Designing a minibinder for a Roseicella frigidaeris primase/polymerase domain protein

The target is a DNA primase/polymerase bifunctional N-terminal domain-containing protein from Roseicella frigidaeris, possibly represented here by a single domain.

Target sequence: MSAAGIRLSPSSSIGSLRQNCSVPLRRAGVVRRERTSPLPVEIERLALLGWRLTPATANKRGLFPGYLDVATCDLDTLEQWAGAHPGFSWKAVPDGSGILLLDIDITGATHADDGVATLRALCAAHGPLPPRPHGRTPSGGHLLVFRDPGTPVRRGSGVLGPGIDILHHRLAAMVAPSRRRDGVYRWVIPP

Starting 65-residue minibinder: MKITEVSDKEVIRKVIKYMKKKGSKYAEKLEEILEKDIELTEKQFKKASAIYQFLLLQYYWSQEN

This is the structural model for those sequences.
Amino acid sequence: MSAAGIRLSPSSSIGSLRQNCSVPLRRAGVVRRERTSPLPVEIERLALLGWRLTPATANKRGLFPGYLDVATCDLDTLEQWAGAHPGFSWKAVPDGSGILLLDIDITGATHADDGVATLRALCAAHGPLPPRPHGRTPSGGHLLVFRDPGTPVRRGSGVLGPGIDILHHRLAAMVAPSRRRDGVYRWVIPP
Amino acid sequence: MKITEVSDKEVIRKVIKYMKKKGSKYAEKLEEILEKDIELTEKQFKKASAIYQFLLLQYYWSQEN
Repeated sequence: MSAAGIRLSPSSSIGSLRQNCSVPLRRAGVVRRERTSPLPVEIERLALLGWRLTPATANKRGLFPGYLDVATCDLDTLEQWAGAHPGFSWKAVPDGSGILLLDIDITGATHADDGVATLRALCAAHGPLPPRPHGRTPSGGHLLVFRDPGTPVRRGSGVLGPGIDILHHRLAAMVAPSRRRDGVYRWVIPP
Repeated sequence: MKITEVSDKEVIRKVIKYMKKKGSKYAEKLEEILEKDIELTEKQFKKASAIYQFLLLQYYWSQEN
């Protein structure tokens, strides 16, 4: 089953999100019609873990006004959104999802904020980070998933050093299987 | 700037306890900063808070086992 303990949910539908049974995604069926969902399997998985999600454009903009507030883990809503906006990307909103994200940026050739170097230095000084859920961005960066500590943290750019953003309160991240012109987001170690 | 701008005192104490358990050489300095309510320069604060927050994440992540 999903992440340990009950996490804060963005909606009053918390009870429905605590279900441990996955919705059947696909069944083989020459004899019977296979149920299909416009919602990507990866997004459904995150929603079942209690992550708040919302559609986004390829340019990393949330689709809806106030998207940080309307992001949800409610599968019926997410299915409706996926059906209405086929091919759109997705953002996860860590606040209210029981998680905190580190976005480790690898700067292009023209500008150097190397989050991998920063992380390497932190690990050398303070010990390694054991395996954890880990995604890759189209630019070659990394998204690391942590349990929300349940206490305020300083979020934003530079708090851990150059090239690492802490994403939490009023921030969001593009997540797999989102697509940009330069590639796709993918999980190396899924949540 | 004070280290309590980052977290409540009780949370910082939990992380310090974790740091001591793992043998971090930064544990006693952070504890001094916290318990003596030391006012930090901006440079000192950035350094201390970065160390603290990295170890906060290590601590909470380690509780998932």

All structures and binding outcomes described here are computed predictions, and none has been measured.

The first variant carries Gln53Trp in the binder's third helix and scores below the starting design. Gln53 rests against target Arg154 and hydrogen-bonds to its backbone. Tryptophan trades both interactions for nonpolar contact with target Val153, Val159 and Ile166. Binder Val6, Ser7 and Lys22 also lose contacts, suggesting that the large ring unsettles the wider interface. The starting design remains the current lead.

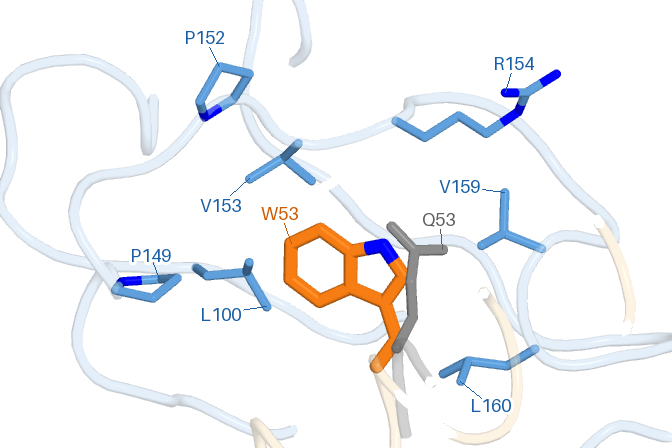
Gln53Trp near target Val153, Arg154 and Val159, with the old side chain in gray, the new one in orange and target residues in blue. Here and below, any dashes link polar atoms that lie close in one sampled model; the text goes by what most predictions agree on, which may be fewer bonds.

Val11Leu in the first helix, together with Phe54Leu in the third, scores far below the current lead. In the lead, Val11 touches target Thr151, and Phe54 lies against target Leu122, Cys123, His126 and Leu129. The variant cannot be placed reliably on the target, so its contacts are unknown. Removing an aromatic ring from that largely nonpolar patch is a plausible cause, but the two replacements cannot be separated.

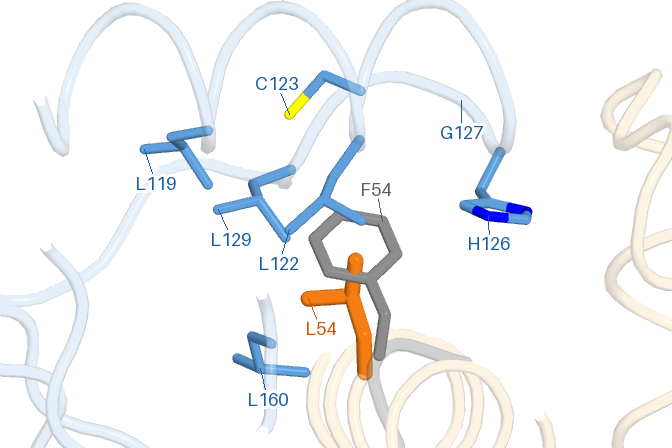
Phe54Leu beside target Leu122, Cys123, His126 and Leu129.

Trp61Phe, late in the third helix, scores level with the current lead and is not kept. Tryptophan sits against target Pro130, while phenylalanine touches both Pro130 and Arg132. Proline offers a good surface for an aromatic ring, and either ring appears to serve.

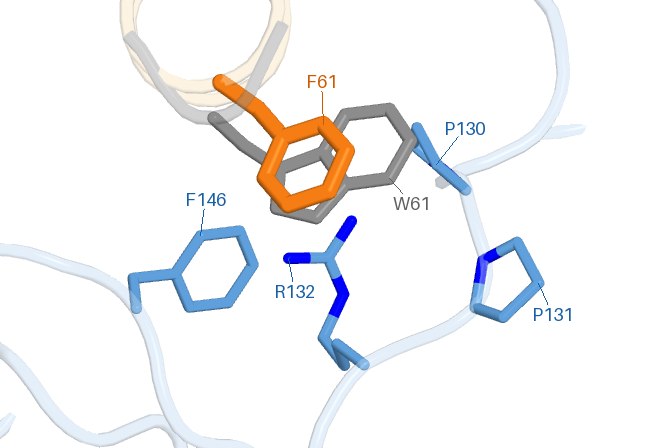
Trp61Phe with target Pro130, Pro131 and Arg132.

With Leu57Gln and Tyr60Trp, both in the third helix, the design scores far below the current lead. Leu57 normally nestles among target Leu100, Leu102 and Phe146, all on strands, and Tyr60 meets target Pro149. No dependable bound arrangement emerges for the variant. A polar amide would probably fit poorly among those hydrophobic side chains, although the added bulk at position 60 could also be responsible.

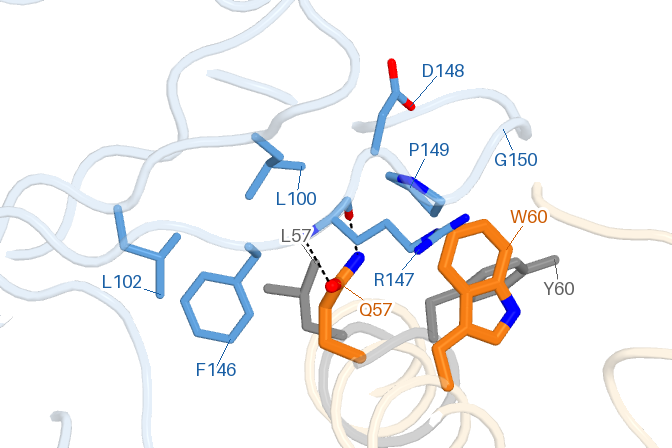
Leu57Gln and Tyr60Trp with target Leu100, Leu102, Phe146 and Pro149.

Phe54Tyr scores above the current lead. The ring keeps its contacts with target Leu122, Cys123, His126 and Leu129, and tyrosine adds a hydrogen bond to the backbone of Gly127, just past the end of the target helix. The likely advantage is that the hydroxyl finds a polar partner at no cost to the nonpolar fit. This variant becomes the current lead.

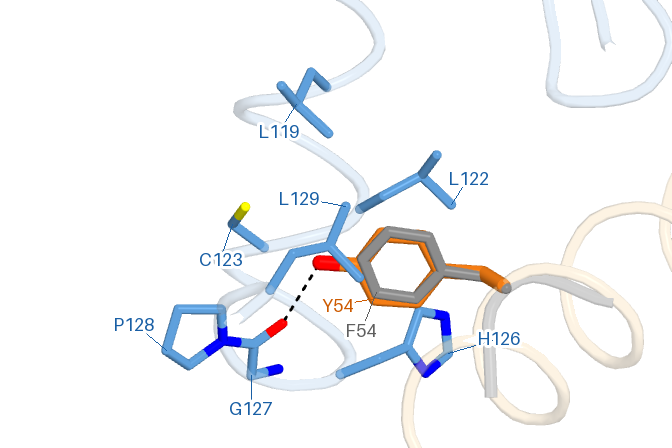
Phe54Tyr with target Leu122, His126, Gly127 and Leu129.

At the neighboring binder position, Leu55Tyr scores above the new lead. Leucine only grazes target His126, whereas tyrosine lies against it and hydrogen-bonds to it. Histidine is both aromatic and polar, which may explain why a ring bearing a hydroxyl suits it. Elsewhere, binder Ser7 gains a hydrogen bond to target Thr151, and binder Lys22 loses its bond to the His126 backbone. The current lead now carries both Tyr54 and Tyr55.

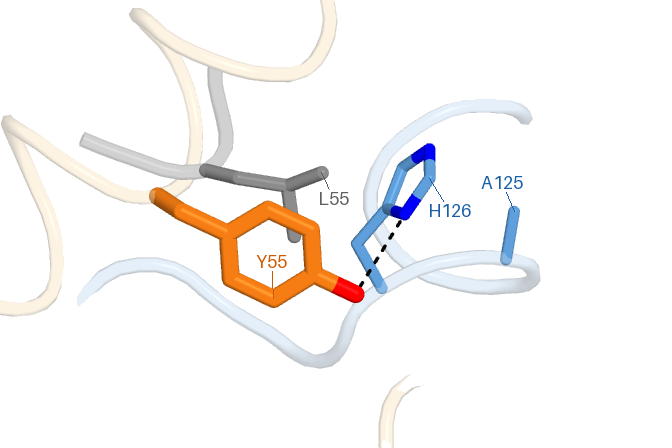
Leu55Tyr beside target Ala125 and His126.

Trp61Phe, tried on this background, scores about the same as the current lead. Here tryptophan reaches target Pro130, Arg132 and Arg147, and phenylalanine keeps all but Arg147. That extra reach seems to count for little. Trp61 stays.

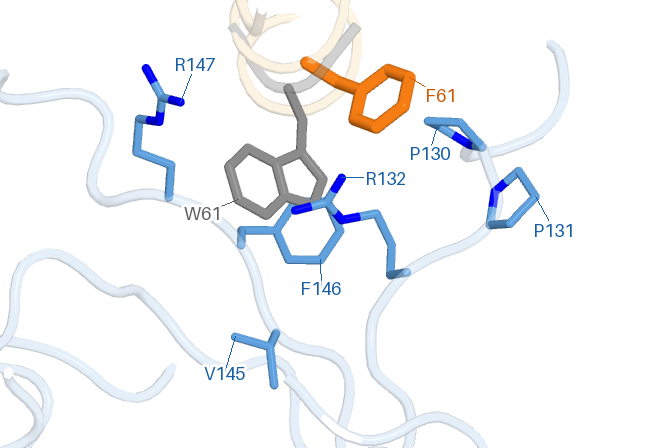
Trp61Phe with target Pro130, Arg132 and Arg147.

Val11Tyr scores on a par with the current lead and is set aside. Tyrosine preserves valine's contact with target Thr151 and extends to Pro152. However, binder Ser7 loses its hydrogen bond to Thr151, and binder Leu56 loses touch with the same residue. The larger side chain appears to redistribute contact along this target loop with no net benefit.

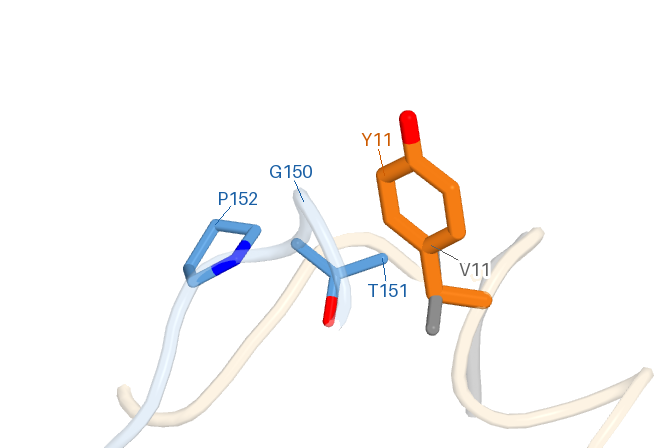
Val11Tyr next to target Gly150, Thr151 and Pro152.

Ser7Asp, in the loop before the binder's first helix, scores far below the current lead. Serine hydrogen-bonds to target Thr151 and to the backbone of Pro152. Aspartate makes neither bond and has only faint contact with the two residues, while binder Leu56 also parts from Thr151. A carboxylate cannot donate a hydrogen bond as serine does, and an unpaired negative charge beside this loop may be costly in itself.

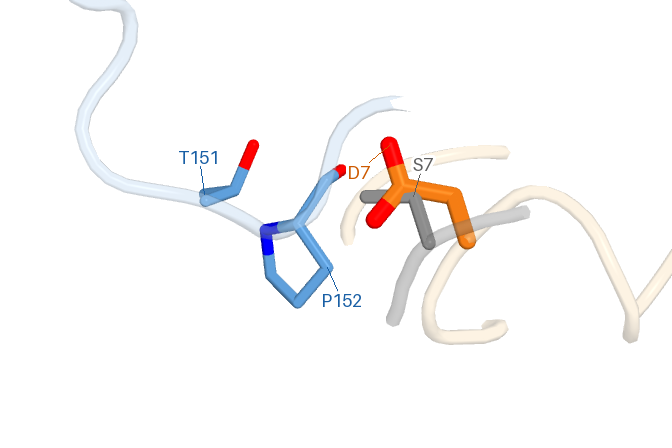
Ser7Asp beside target Thr151 and Pro152.

A variant combining Ser7Leu with Gln58Thr in the third helix scores level with the current lead. Leucine gives up serine's hydrogen bonds and settles against target Val153. Gln58 bonds to the backbones of target His126, Gly127 and Pro128, but the shorter threonine merely brushes Pro128, Leu129 and Pro130. The new nonpolar contact may offset these losses, though the pairing leaves that open. Since Ser7's bonds can go without a drop here, aspartate's charge looks the likelier problem in the previous variant. Neither replacement is kept.

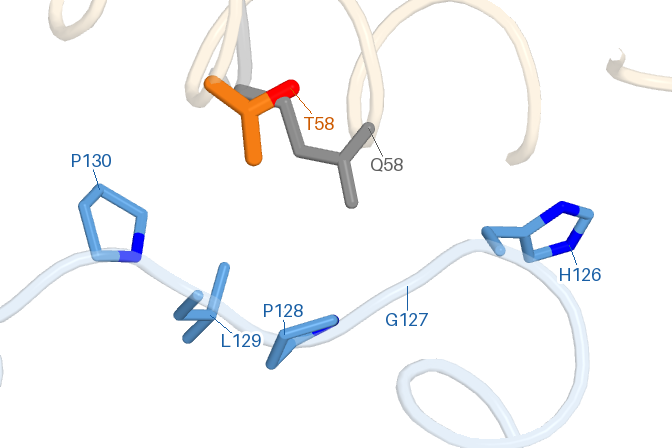
Gln58Thr along the target segment from His126 to Pro130.

The reversal Tyr54Phe scores below the current lead. Phenylalanine still contacts target Leu122, His126 and Leu129, but the hydrogen bond to the Gly127 backbone disappears. Binder Gln58 gains contact with target Leu129 while losing its bonds to His126 and Gly127, and binder Ser7 loses its bond to target Thr151. The hydroxyl is thus favored on two backgrounds, perhaps here because it also steadies the neighboring hydrogen bonds. Tyr54 stays.

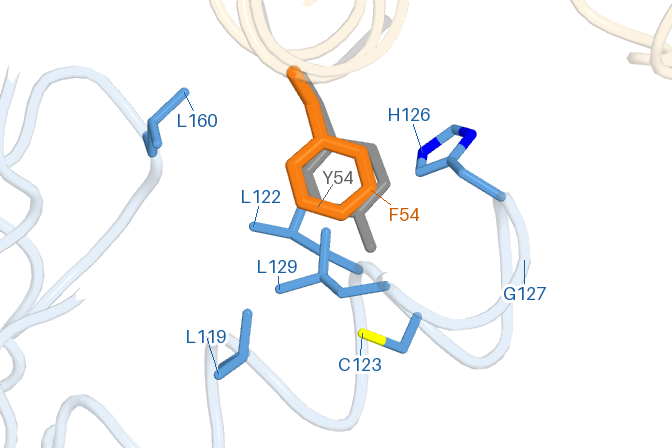
Tyr54Phe with target Leu122, His126, Gly127 and Leu129.

Phe45Gln, in the third helix, also scores below the current lead. Phenylalanine lies against target Arg154, which glutamine hardly reaches, and binder Ser7 and Leu56 lose their interactions with target Thr151. An aromatic face can associate with both the aliphatic stem and the positive end of arginine, and a flexible amide is probably a poor substitute.

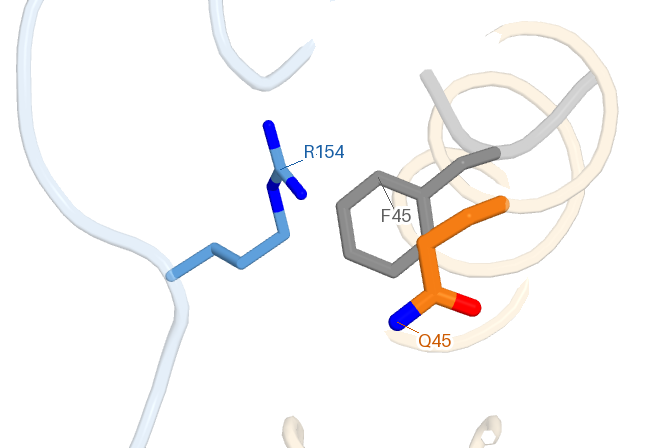
Phe45Gln beside target Arg154.

At the binder's C-terminus, Asn65Asp scores below the current lead. Asparagine has no persistent contact with the target, and aspartate only skims target Ala4 and Arg147. The added charge forms no salt bridge, and the contacts do not explain the drop.

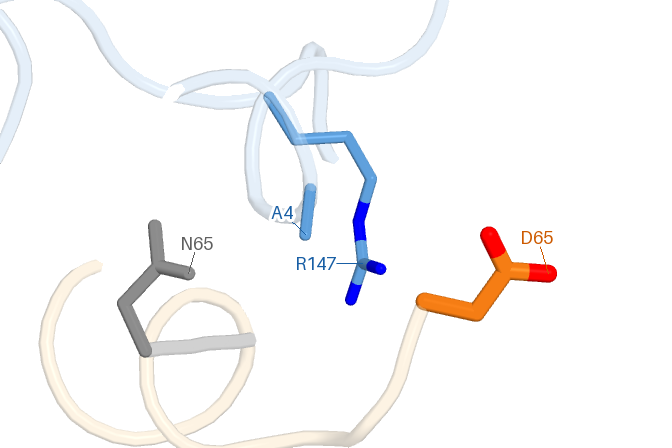
Asn65Asp near target Ala4 and Arg147, with the old binder superimposed on the new pose.

Val6Trp, in the binder's N-terminal loop, scores below the current lead. Valine lightly touches target Pro152, Val153 and Arg154. Tryptophan makes fuller contact with Arg154, and binder Gln53 picks up target Val159, but Ser7 and Leu56 again lose their interactions with target Thr151. The bulky ring may shift the way the two loops meet. Val6 is retained.

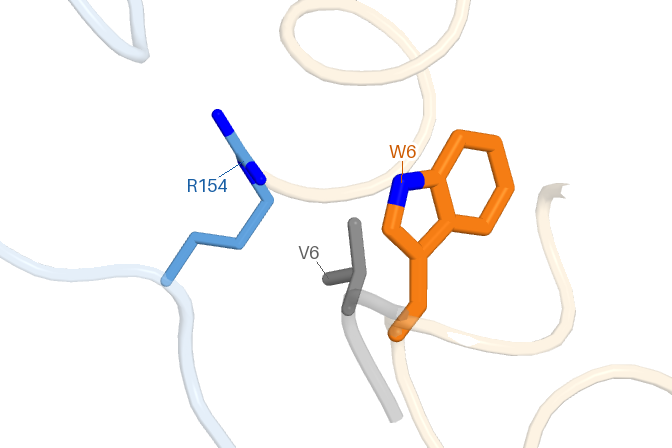
Val6Trp beside target Arg154.

Lys43Glu and Tyr60Ile, both in the third helix, together score above the current lead. Neither lysine nor glutamate at position 43 has lasting contact with the target. Isoleucine keeps tyrosine's contact with target Pro149 and adds Arg147. Binder Val6 now rests against target Val153, with a hydrogen bond between their backbones. Binder Ser7 exchanges its hydrogen bond to target Thr151 for simple contact, and Leu56 leaves Thr151. A compact side chain at 60 may let the helix seat better, but the charge reversal at 43 could also help this arginine-rich target accept the binder, so neither replacement can be credited alone. Both enter the current lead.

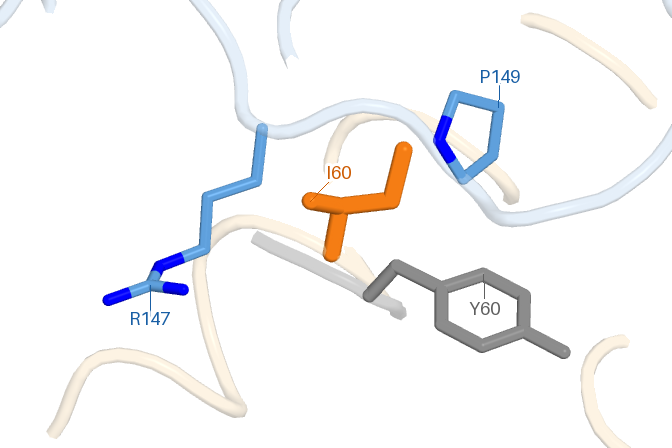
Tyr60Ile with target Arg147 and Pro149.

Val11Arg with Trp61Phe scores about the same as this lead. Arginine maintains contact with target Thr151 and adds a hydrogen bond to the Gly150 backbone. Phenylalanine keeps target Pro130 and Arg132 but gives up Pro131. Binder Tyr54 gains a bond to the target Leu129 backbone, binder Ile60 reaches target Phe146, and binder Glu64 forms a salt bridge with target Arg132. Against that, binder Val6 loses its hold on target Val153, and Ser7 its contact with Thr151. Gains and losses seem to cancel, and the lead is unchanged.

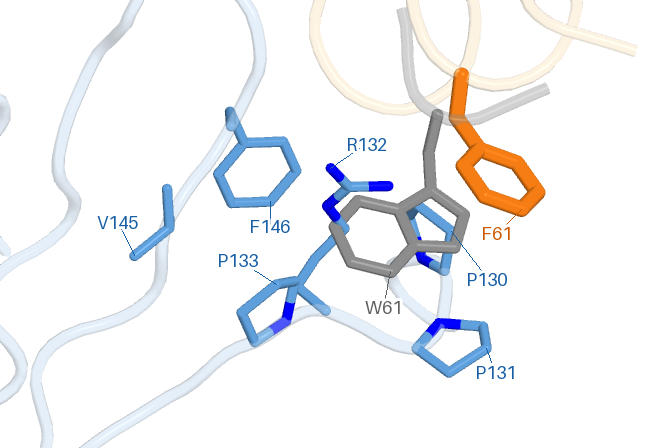
Trp61Phe with target Pro130, Pro131, Arg132 and Phe146.

Leu57Val scores below the current lead. Leucine spans target Leu100, Leu102, Leu129 and Phe146, while the shorter valine reaches only Phe146. Binder Val6 and Ser7 also lose contact with target Val153 and Thr151, respectively. Being hydrophobic is apparently not enough at this position, where the side chain must also be long enough to fill the pocket.

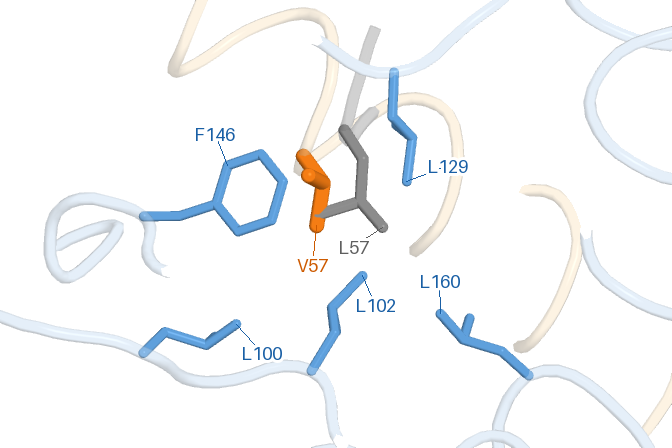
Leu57Val among target Leu100, Leu102, Leu129 and Phe146.

The best design overall carries Lys43Glu, Phe54Tyr, Leu55Tyr and Tyr60Ile. It scores far above the starting design, and its interface is predicted with confidence.

Final sequence: MKITEVSDKEVIRKVIKYMKKKGSKYAEKLEEILEKDIELTEEQFKKASAIYQYYLLQYIWSQEN

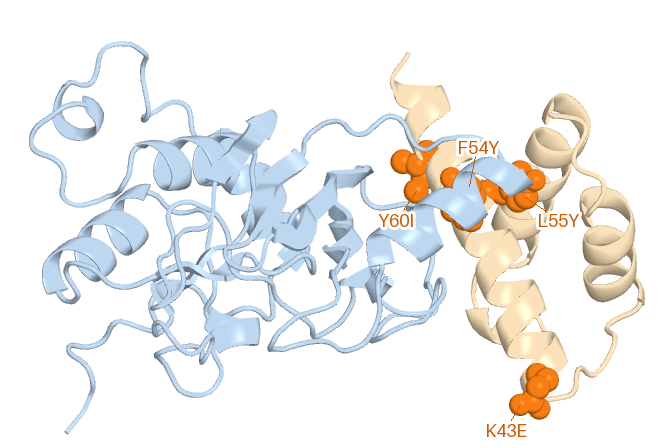
The final complex, with the target in pale blue, the binder in pale orange and the side chains that differ from the start as orange spheres.

The predictions favor a binder whose third helix fills the target's hydrophobic patch and hydrogen-bonds around its rim. At binder position 57 they favor leucine, reaching target Leu100, Leu102, Leu129 and Phe146. Tyrosine is preferred at 54, where it covers target Leu122, His126 and Leu129 and bonds to the Gly127 backbone, and at 55, where it engages His126. On the other side, binder Gln53 and Phe45 meet target Arg154 with a backbone hydrogen bond and an aromatic face. Ile60 suits target Arg147 and Pro149, though its benefit is seen only together with Glu43. Position 61 accepts either tryptophan or phenylalanine against target Pro130, and position 11 tolerates varied side chains.

The predictions disfavor a shorter side chain at binder position 57, tryptophan at 6 or 53, glutamine at 45, and aspartate at 65 and especially at 7. The pairs Val11Leu with Phe54Leu and Leu57Gln with Tyr60Trp are also strongly disfavored. Across these variants, a new contact does not by itself improve predicted binding, particularly when it comes at the expense of the fit along the target loop from Thr151 to Arg154.